Researcher: The surface in question is a mostly helical patch, bordered by loops, on a ketosteroid isomerase from Chitinophagaceae. The binder covering it is a nanobody of 120 residues.

The target sequence: MENATKKTVESFLNALLNGDMETVAGLIHPDVKWTQPGNNRFSGIRNSAAEVFEMSAGWQAVSEGTFRLTGFSPIGVNGDEVACILHFKATSPGDGLDIDNIDVYSVRDNKIASAKIFSLDQQAEDSFWGN

The starting nanobody: EVQLVESGGGLVQAGGSLRLSCAASGFTISKKFTYWYRQAPGKEREWVAAIEVDGETEYADSVKGRFTISRDNSKNTVYLQMNSLKPEDTAVYYCNVLVIMPNGLGGLYWGQGTQVTVSS

In silico complex, binder last:
Amino acid sequence: MENATKKTVESFLNALLNGDMETVAGLIHPDVKWTQPGNNRFSGIRNSAAEVFEMSAGWQAVSEGTFRLTGFSPIGVNGDEVACILHFKATSPGDGLDIDNIDVYSVRDNKIASAKIFSLDQQAEDSFWGN
Amino acid sequence: EVQLVESGGGLVQAGGSLRLSCAASGFTISKKFTYWYRQAPGKEREWVAAIEVDGETEYADSVKGRFTISRDNSKNTVYLQMNSLKPEDTAVYYCNVLVIMPNGLGGLYWGQGTQVTVSS
């Protein structure tokens, strides 16, 4: 259980780190629950993989294609959940974004079934993403 | 230029069958993630079935064993065969296709939906 859970999350994040978006898409459960924090255009709950993909396209549109994951480390595993620290950067627009998040993922059917995202600089994120 | 057109909906009695079609134009349906979603009045949209890049299929628990998703590349169409229909299957059914671009997720395309009504 916990080994398979951690392996699924690591595979998902490694694919994201390497820009392997086909693998990323295949590791997201179609019925995923994805919660973005804060008060910006991407904040709130998404209840399907389609909505998550729309958000991801939105991230690239706002960041002019420069938003990317630059690193991650698992912190801990509890049952079907994994907590990770993630490092993100964007070099555009303006001064860009350089932030860390804590993400808690759950796994079902060897896919990401939920994600709860905690920003370590919510004000910077809200300002960068806008409304 | 890119379009998805759902068809095959209608009124059917409980226990009956329908086959929905999702015909793509402006791109090829082969080796794409394709999803069926449905939305009943006053409810959130819910996922029904998926066919992945490699042809693997996934189903929501509420439809597993009754619905079958398939892809016919020669007709550029994805199908949802719905058997043993129940009144709770009544909804507008939407087809959704993810087109991945070299620099990230490129396009997420939706059809207009097709109504399925299952009478008791």
């Amino acid at each position: 259980m916990e080994n398979a859970t951690k392996k699924t999350v690591e595979s998902f994040l490694n694919a994201l780190l390497n820009g392997d978006m086909e693998t990323v898409a295949g590791l997201i459960h179609p019925d995923v629950k994805w919660t973005q924090p804060g008060n910006n255009r991407f904040s709130g709950i998404r209840n399907s993989a389609a909505e998550v993909f729309e958000m991801s396209a939105g991230w690239q549109a706002v960041s002019e294609g420069t938003f990317r994951l630059t690193g991650f480390s698992p912190i801990g595993v509890n049952g079907d959940e994994v907590a990770c620290i993630l490092h993100f950067k964007a070099t555009s627009p303006g001064d860009g974004l350089d932030i860390d998040n804590i993400d808690v993922y759950s796994v079902r059917d060897n896919k990401i079934a939920s994600a709860k995202i905690f920003s370590l600089d919510q004000q910077a994120e809200d300002s960068f993403w806008g409304n | 230029e890119v379009q998805l057109v759902e068809s095959g909906g209608g009124l059917v009695q409980a226990g009956g069958s329908l086959r929905l079609s999702c015909a793509a134009s402006g791109f090829t349906i082969s080796k794409k993630f394709t999803y069926w979603y449905r939305q009943a009045p006053g409810k959130e949209r819910e996922w029904v079935a998926a066919i992945e890049v490699d042809g693997e299929t996934e189903y929501a628990d509420s439809v597993k064993g009754r619905f079958t998703i398939s892809r016919d590349n020669s007709k550029n169409t994805v199908y949802l065969q719905m058997n043993s229909l129940k009144p709770e299957d009544t909804a507008v059914y939407y087809c959704n296709v993810l087109v991945i671009m070299p620099n990230g997720l490129g396009g997420l395309y939706w059809g207009q939906g097709t109504q399925v009504t299952v009478s008791s």

Modeller: Every structure and effect on binding here is predicted by a model, and nothing has been measured. Numbering runs sequentially along each chain and follows no antibody scheme. All three CDRs meet the target, as does part of the framework.

Researcher: Take E to M at position 58, in CDR2, where the glutamate only grazes target K111. Does that improve binding, or is it a liability?

Modeller: It greatly improves predicted binding, and this variant becomes the working design. M58 lies against target H29, P30 and K111. A flexible nonpolar chain probably suits those rings and the lysine's hydrocarbon stem better than a carboxylate does.

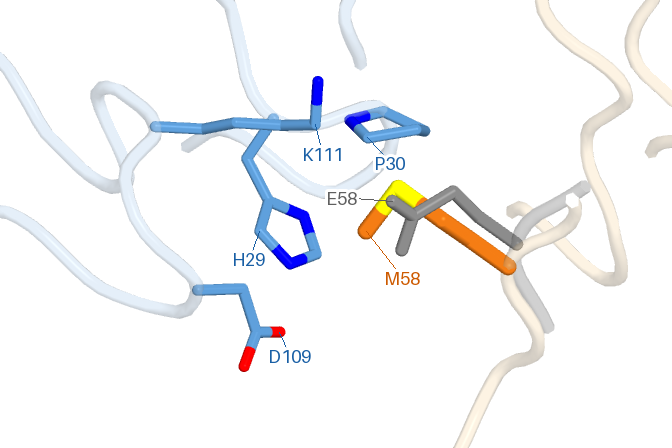
E to M at position 58, with the old side chain gray, the new one orange, and target H29, P30, D109 and K111 blue. Here and below, any dashes link polar atoms that lie close in one sampled model; the text counts only contacts that most of the models share.

Researcher: In CDR3, L98 rests on target F53. How does L to I at position 98 alter the interaction?

Modeller: The predicted interaction is diminished, so leucine stays. I98 still reaches F53, but binder V53 loses target E22 and binder L108 loses target A50. Branching nearer the backbone may shift the surrounding fit.

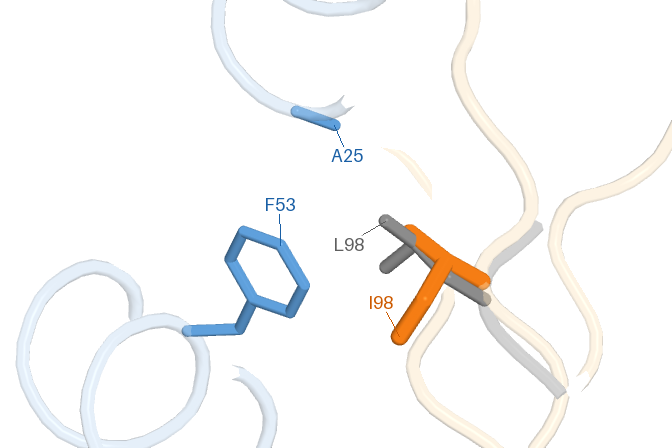
L to I at position 98, with target A25 and F53.

Researcher: F33, in CDR1, covers target E22, A25 and G26. Would you keep F to L at position 33 or drop it?

Modeller: Drop it; modelled binding suffers badly. L33 retains only A25, and binder V53 parts from target E22. The small alanine and glycine probably leave a flat stretch of helix that a ring covers better.

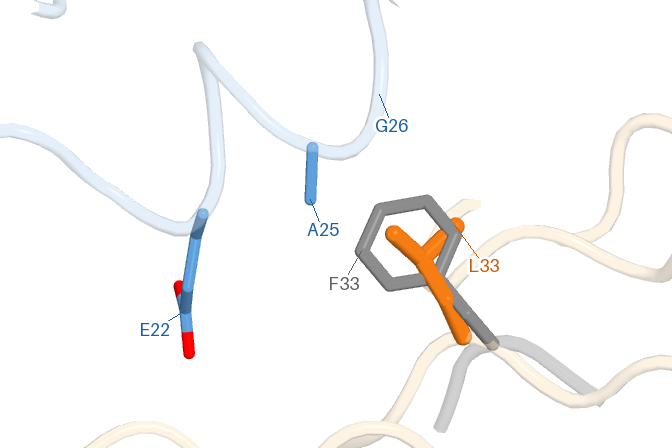
F to L at position 33, with target E22, A25 and G26.

Researcher: E52, in CDR2, forms a salt bridge with target K111. Does E to W at position 52 gain or lose affinity compared with the working design?

Modeller: It is predicted to lose a great deal, and is set aside. The binder cannot be placed reliably, so there are no contacts to interpret. Lost charge and added bulk are both possible causes.

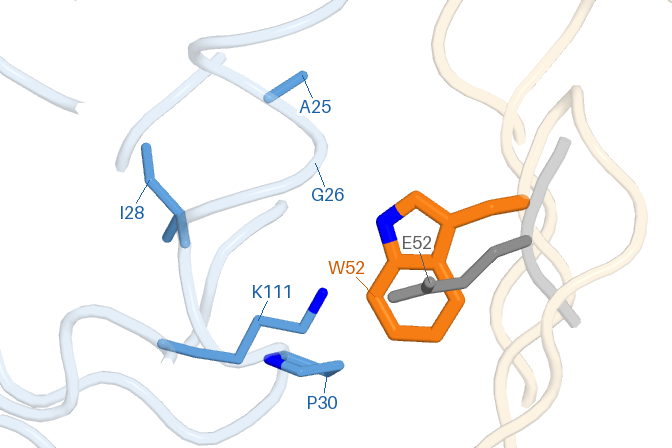
E to W at position 52, with target A25, G26, I28, P30 and K111.

Researcher: Does E to S at position 52, replacing that same partner of target K111, help binding or hurt it?

Modeller: It's a severe liability in the prediction, and glutamate stays. Again the pose is uncertain. Serine may give up the salt bridge while offering nothing in exchange.

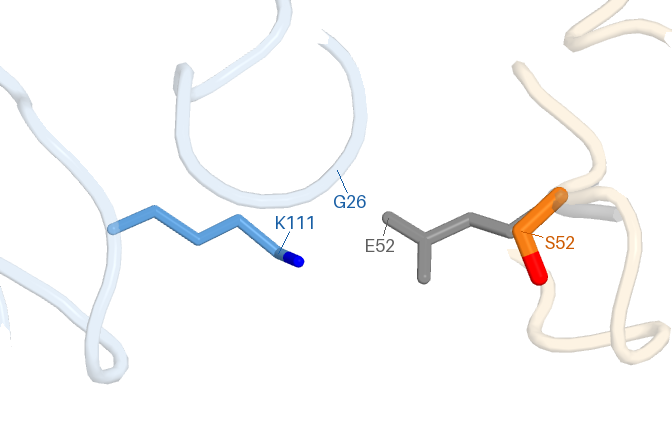
E to S at position 52, with target G26 and K111.

Researcher: Back at the ring over target E22, A25 and G26, what does F to Y at position 33 do to the interaction?

Modeller: The computed interaction weakens, so phenylalanine remains. Y33 touches A25 and G26 and hydrogen bonds to the backbone of E22 and G26. Those bonds may not repay the cost of stripping water from the hydroxyl.

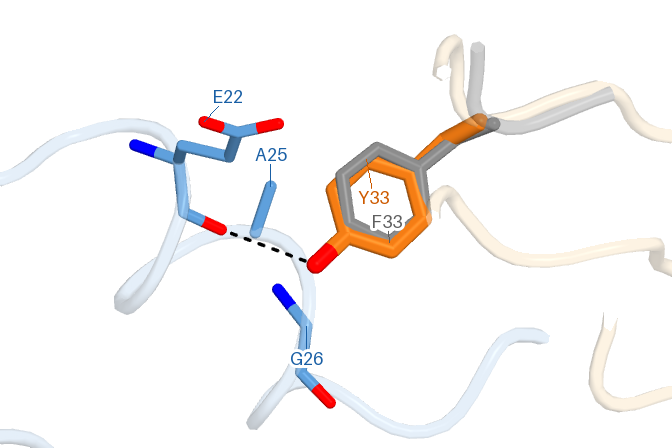
F to Y at position 33, with target E22, A25 and G26.

Researcher: Binder M58 sits against target H29, P30 and K111. Is M to W at position 58 one to keep or to drop?

Modeller: Drop it; predicted binding falls sharply. W58 touches target D109 and K111 but leaves H29 and P30, and binder V53 loses target E22. The rigid indole seems unable to settle where methionine does.

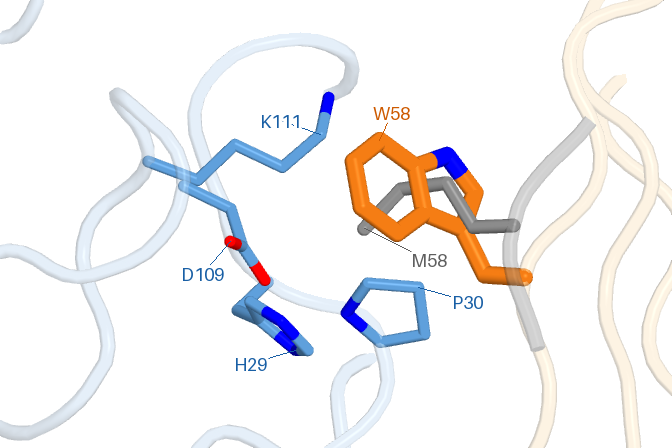
M to W at position 58, with target H29, P30, D109 and K111.

Researcher: Starting from those same methionine contacts, does M to D at position 58 gain or lose affinity?

Modeller: It loses much of its expected affinity, so methionine stays. D58 makes no lasting contact with the target. It is probably too short and polar to lie across this patch, even with a lysine nearby.

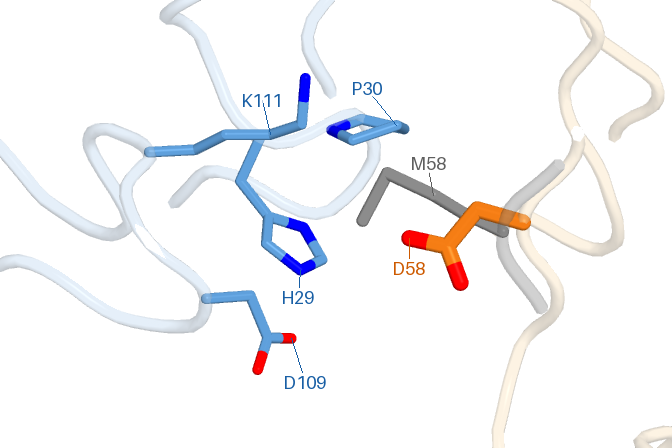
M to D at position 58, with target H29, P30, D109 and K111.

Researcher: G106, in CDR3, has no consistent contact with the target. Is G to F at position 106 an improvement or a liability?

Modeller: It's a large improvement in predicted binding, and joins M58 in the working design. F106 nestles among target M21, A25, F53 and S56, while binder L105 gains target A57. The ring likely buries a largely hydrophobic surface between two helices that glycine cannot fill.

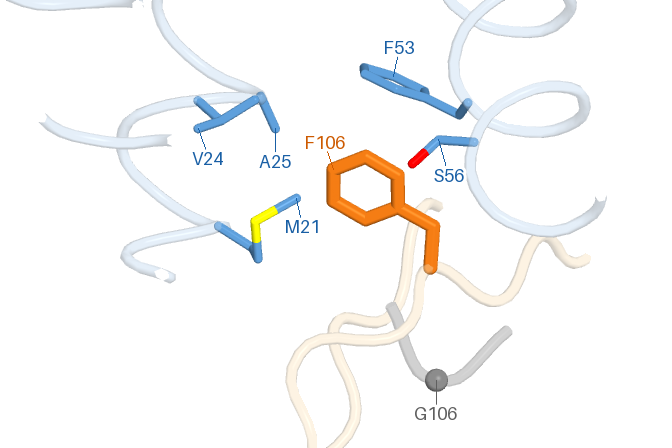
G to F at position 106, with the old binder laid onto the new pose beside target M21, V24, A25, F53 and S56.

Researcher: Further along CDR3, L108 touches target A50, F53 and E54. How does L to T at position 108 affect the interaction?

Modeller: It leaves the modelled interaction about the same, and leucine is retained. T108 keeps F53 and E54 while giving up A50, which suggests that contact adds little here.

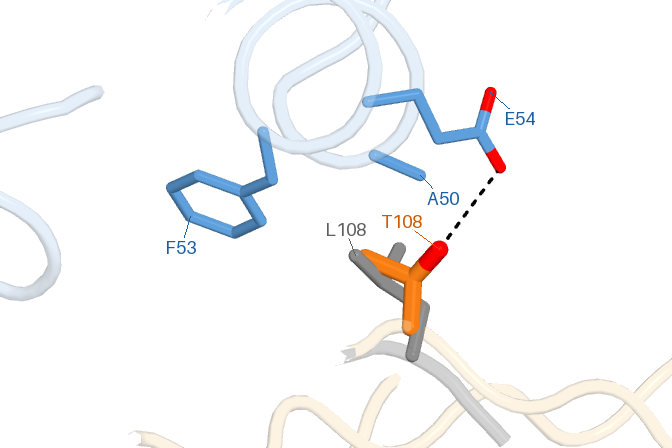
L to T at position 108, with target A50, F53 and E54.

Researcher: Y35, in CDR1, spans target P30 and F53. Would you keep or drop Y to V at position 35?

Modeller: Drop it; binding is predicted to suffer greatly. V35 has no stable hold on the target, and binder F33 moves off target E22, A25 and G26 onto F53. Removing the large ring may leave a gap that disturbs its neighbour.

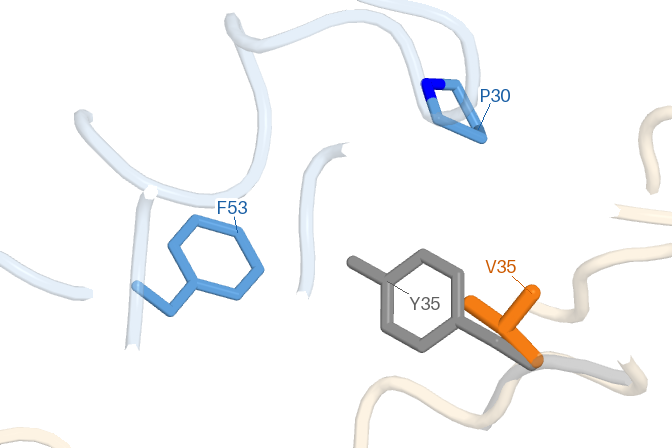
Y to V at position 35, with target P30 and F53.

Researcher: V53, in CDR2, leans on target E22. Does affinity rise or fall with V to S at position 53?

Modeller: Neither; predicted affinity is roughly conserved, and valine stays. S53 hydrogen bonds to E22, apparently an even trade for the packing.

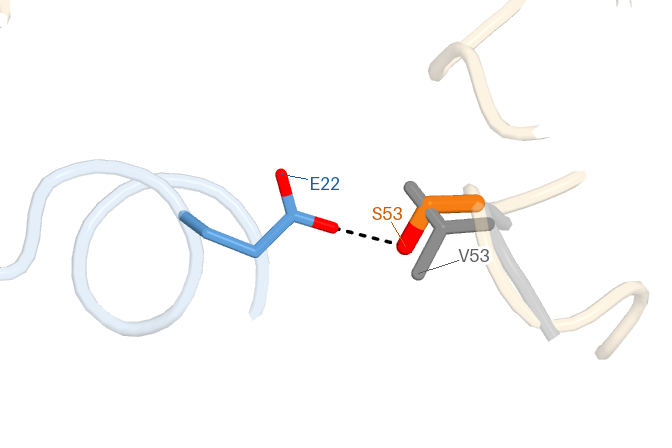
V to S at position 53, with target E22.

Researcher: E to F at position 52 replaces the glutamate paired with target K111. Does it improve binding, or is it a liability?

Modeller: Neither; it's about neutral in the prediction, so E52 remains. F52 lies against target G26, P30 and K111, and binder E56 takes up a salt bridge with K111. Together these may compensate. This variant also carries F106, which the tryptophan and serine variants lack, so the side chain alone may not explain the contrast.

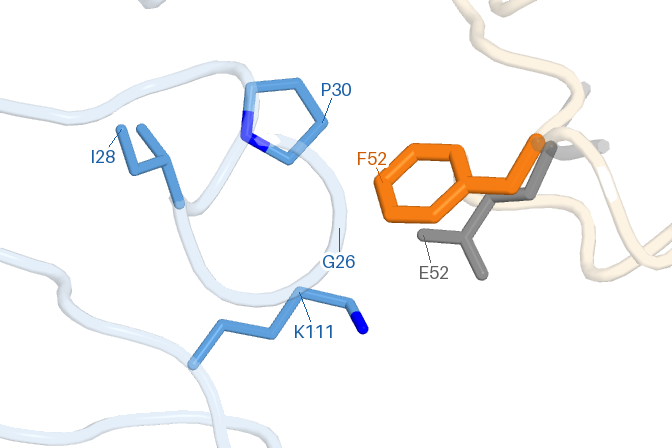
E to F at position 52, with target G26, I28, P30 and K111.

Researcher: How does F to H at position 33 alter the interaction, given the phenylalanine's place over target E22, A25 and G26?

Modeller: The predicted interaction is greatly diminished, and the change is dropped. H33 hydrogen bonds to E22 but no longer covers A25 or G26. Binder V53 and L108 also lose target E22 and A50, respectively. A smaller, polar ring seems a poor match for this helix face.

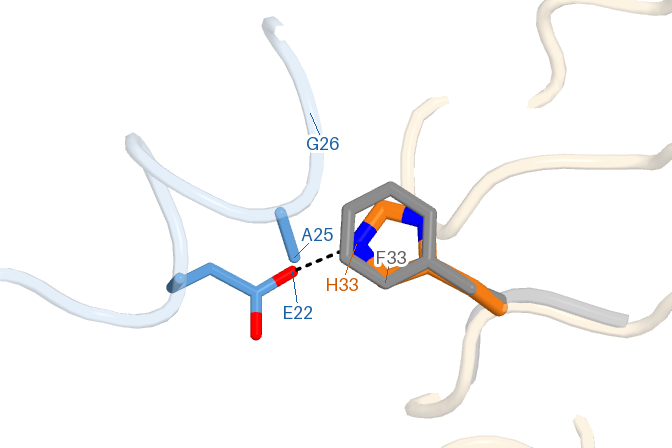
F to H at position 33, with target E22, A25 and G26.

Researcher: With F106 in place, binder F33 still covers those three residues. Would you keep F to L at position 33 in this setting, or drop it?

Modeller: Drop it; computed binding suffers. L33 again touches only target A25. Binder M58 gains target D109, but V53 loses target E22, L105 loses target A57, and framework W110 loses its hydrogen bond to target E54. The extra CDR3 packing apparently cannot replace the ring at 33.

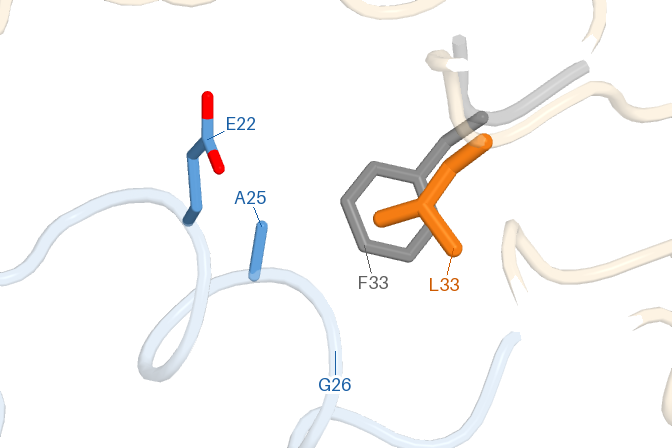
F to L at position 33, with target E22, A25 and G26.

Researcher: Does Y to W at position 35, where tyrosine bridges target P30 and F53, gain or lose affinity?

Modeller: Predicted affinity drops steeply, so tyrosine stays. W35 touches target P30, A49 and A50 but not F53, and the binder's own A50 meets target P30. Binder F106 trades target A25 for A57, while binder L105 loses target A57 and Q60. The larger ring probably pushes the interface out of register.

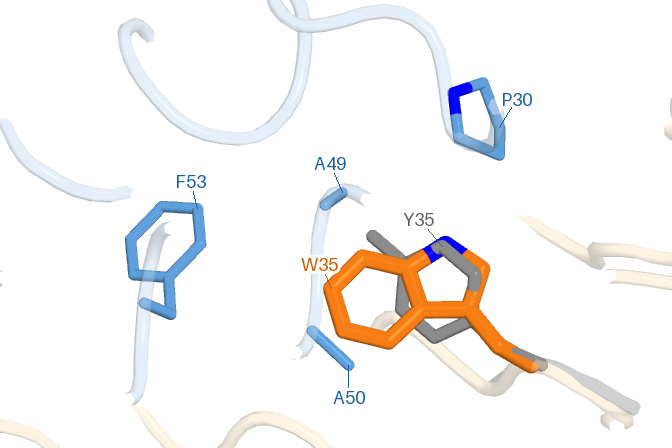
Y to W at position 35, with target P30, A49, A50 and F53.

Researcher: In the working design, CDR3 residue L105 rests on target A57 and Q60. Does L to S at position 105 help binding or hurt it?

Modeller: Neither; it's predicted to be about neutral, and leucine stays. S105 touches only Q60, so a large hydrophobic side chain seems dispensable here.

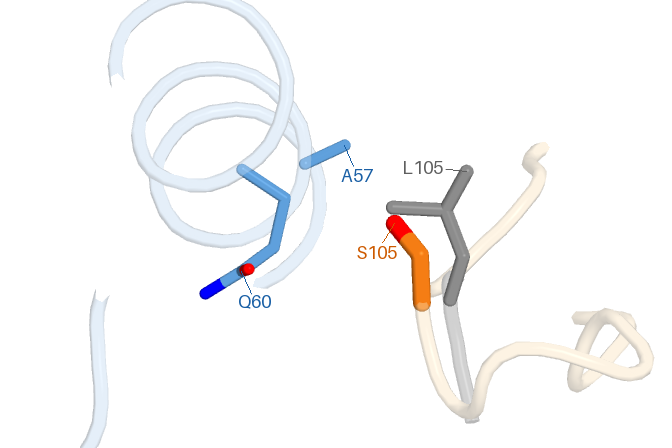
L to S at position 105, with target A57 and Q60.

Researcher: Which design comes out best overall?

Modeller: The one combining E to M at position 58 with G to F at position 106. It is predicted to bind far better than the starting nanobody, and its interface is modelled with confidence.

Its sequence: EVQLVESGGGLVQAGGSLRLSCAASGFTISKKFTYWYRQAPGKEREWVAAIEVDGETMYADSVKGRFTISRDNSKNTVYLQMNSLKPEDTAVYYCNVLVIMPNGLFGLYWGQGTQVTVSS

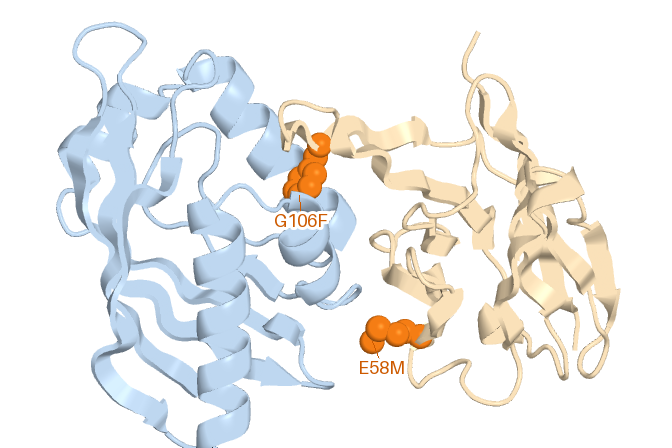
The whole final complex, with the target pale blue, the binder pale orange, and side chains that differ from the start as orange spheres.

Researcher: What does this target want from a binder?

Modeller: The predictions favor well-fitted nonpolar packing at two places: methionine at binder position 58 against target H29, P30 and K111, and phenylalanine at 106 among target M21, A25, F53 and S56. They also favor keeping binder F33 over target A25 and G26, Y35 across target P30 and F53, and leucine over isoleucine at 98. At binder position 52, glutamate paired with target K111 serves well, and phenylalanine does about as well with F106 present. Framework Y37, E44, W47 and W110 also touch the target, though no variant tests them.

Binder positions 53, 105 and 108 each accept a small hydroxyl side chain with little predicted effect. The predictions argue against tryptophan at 35, 52 or 58, valine at 35, serine at 52, an acidic residue at 58, and leucine, histidine or tyrosine at 33, even where the change adds a hydrogen bond.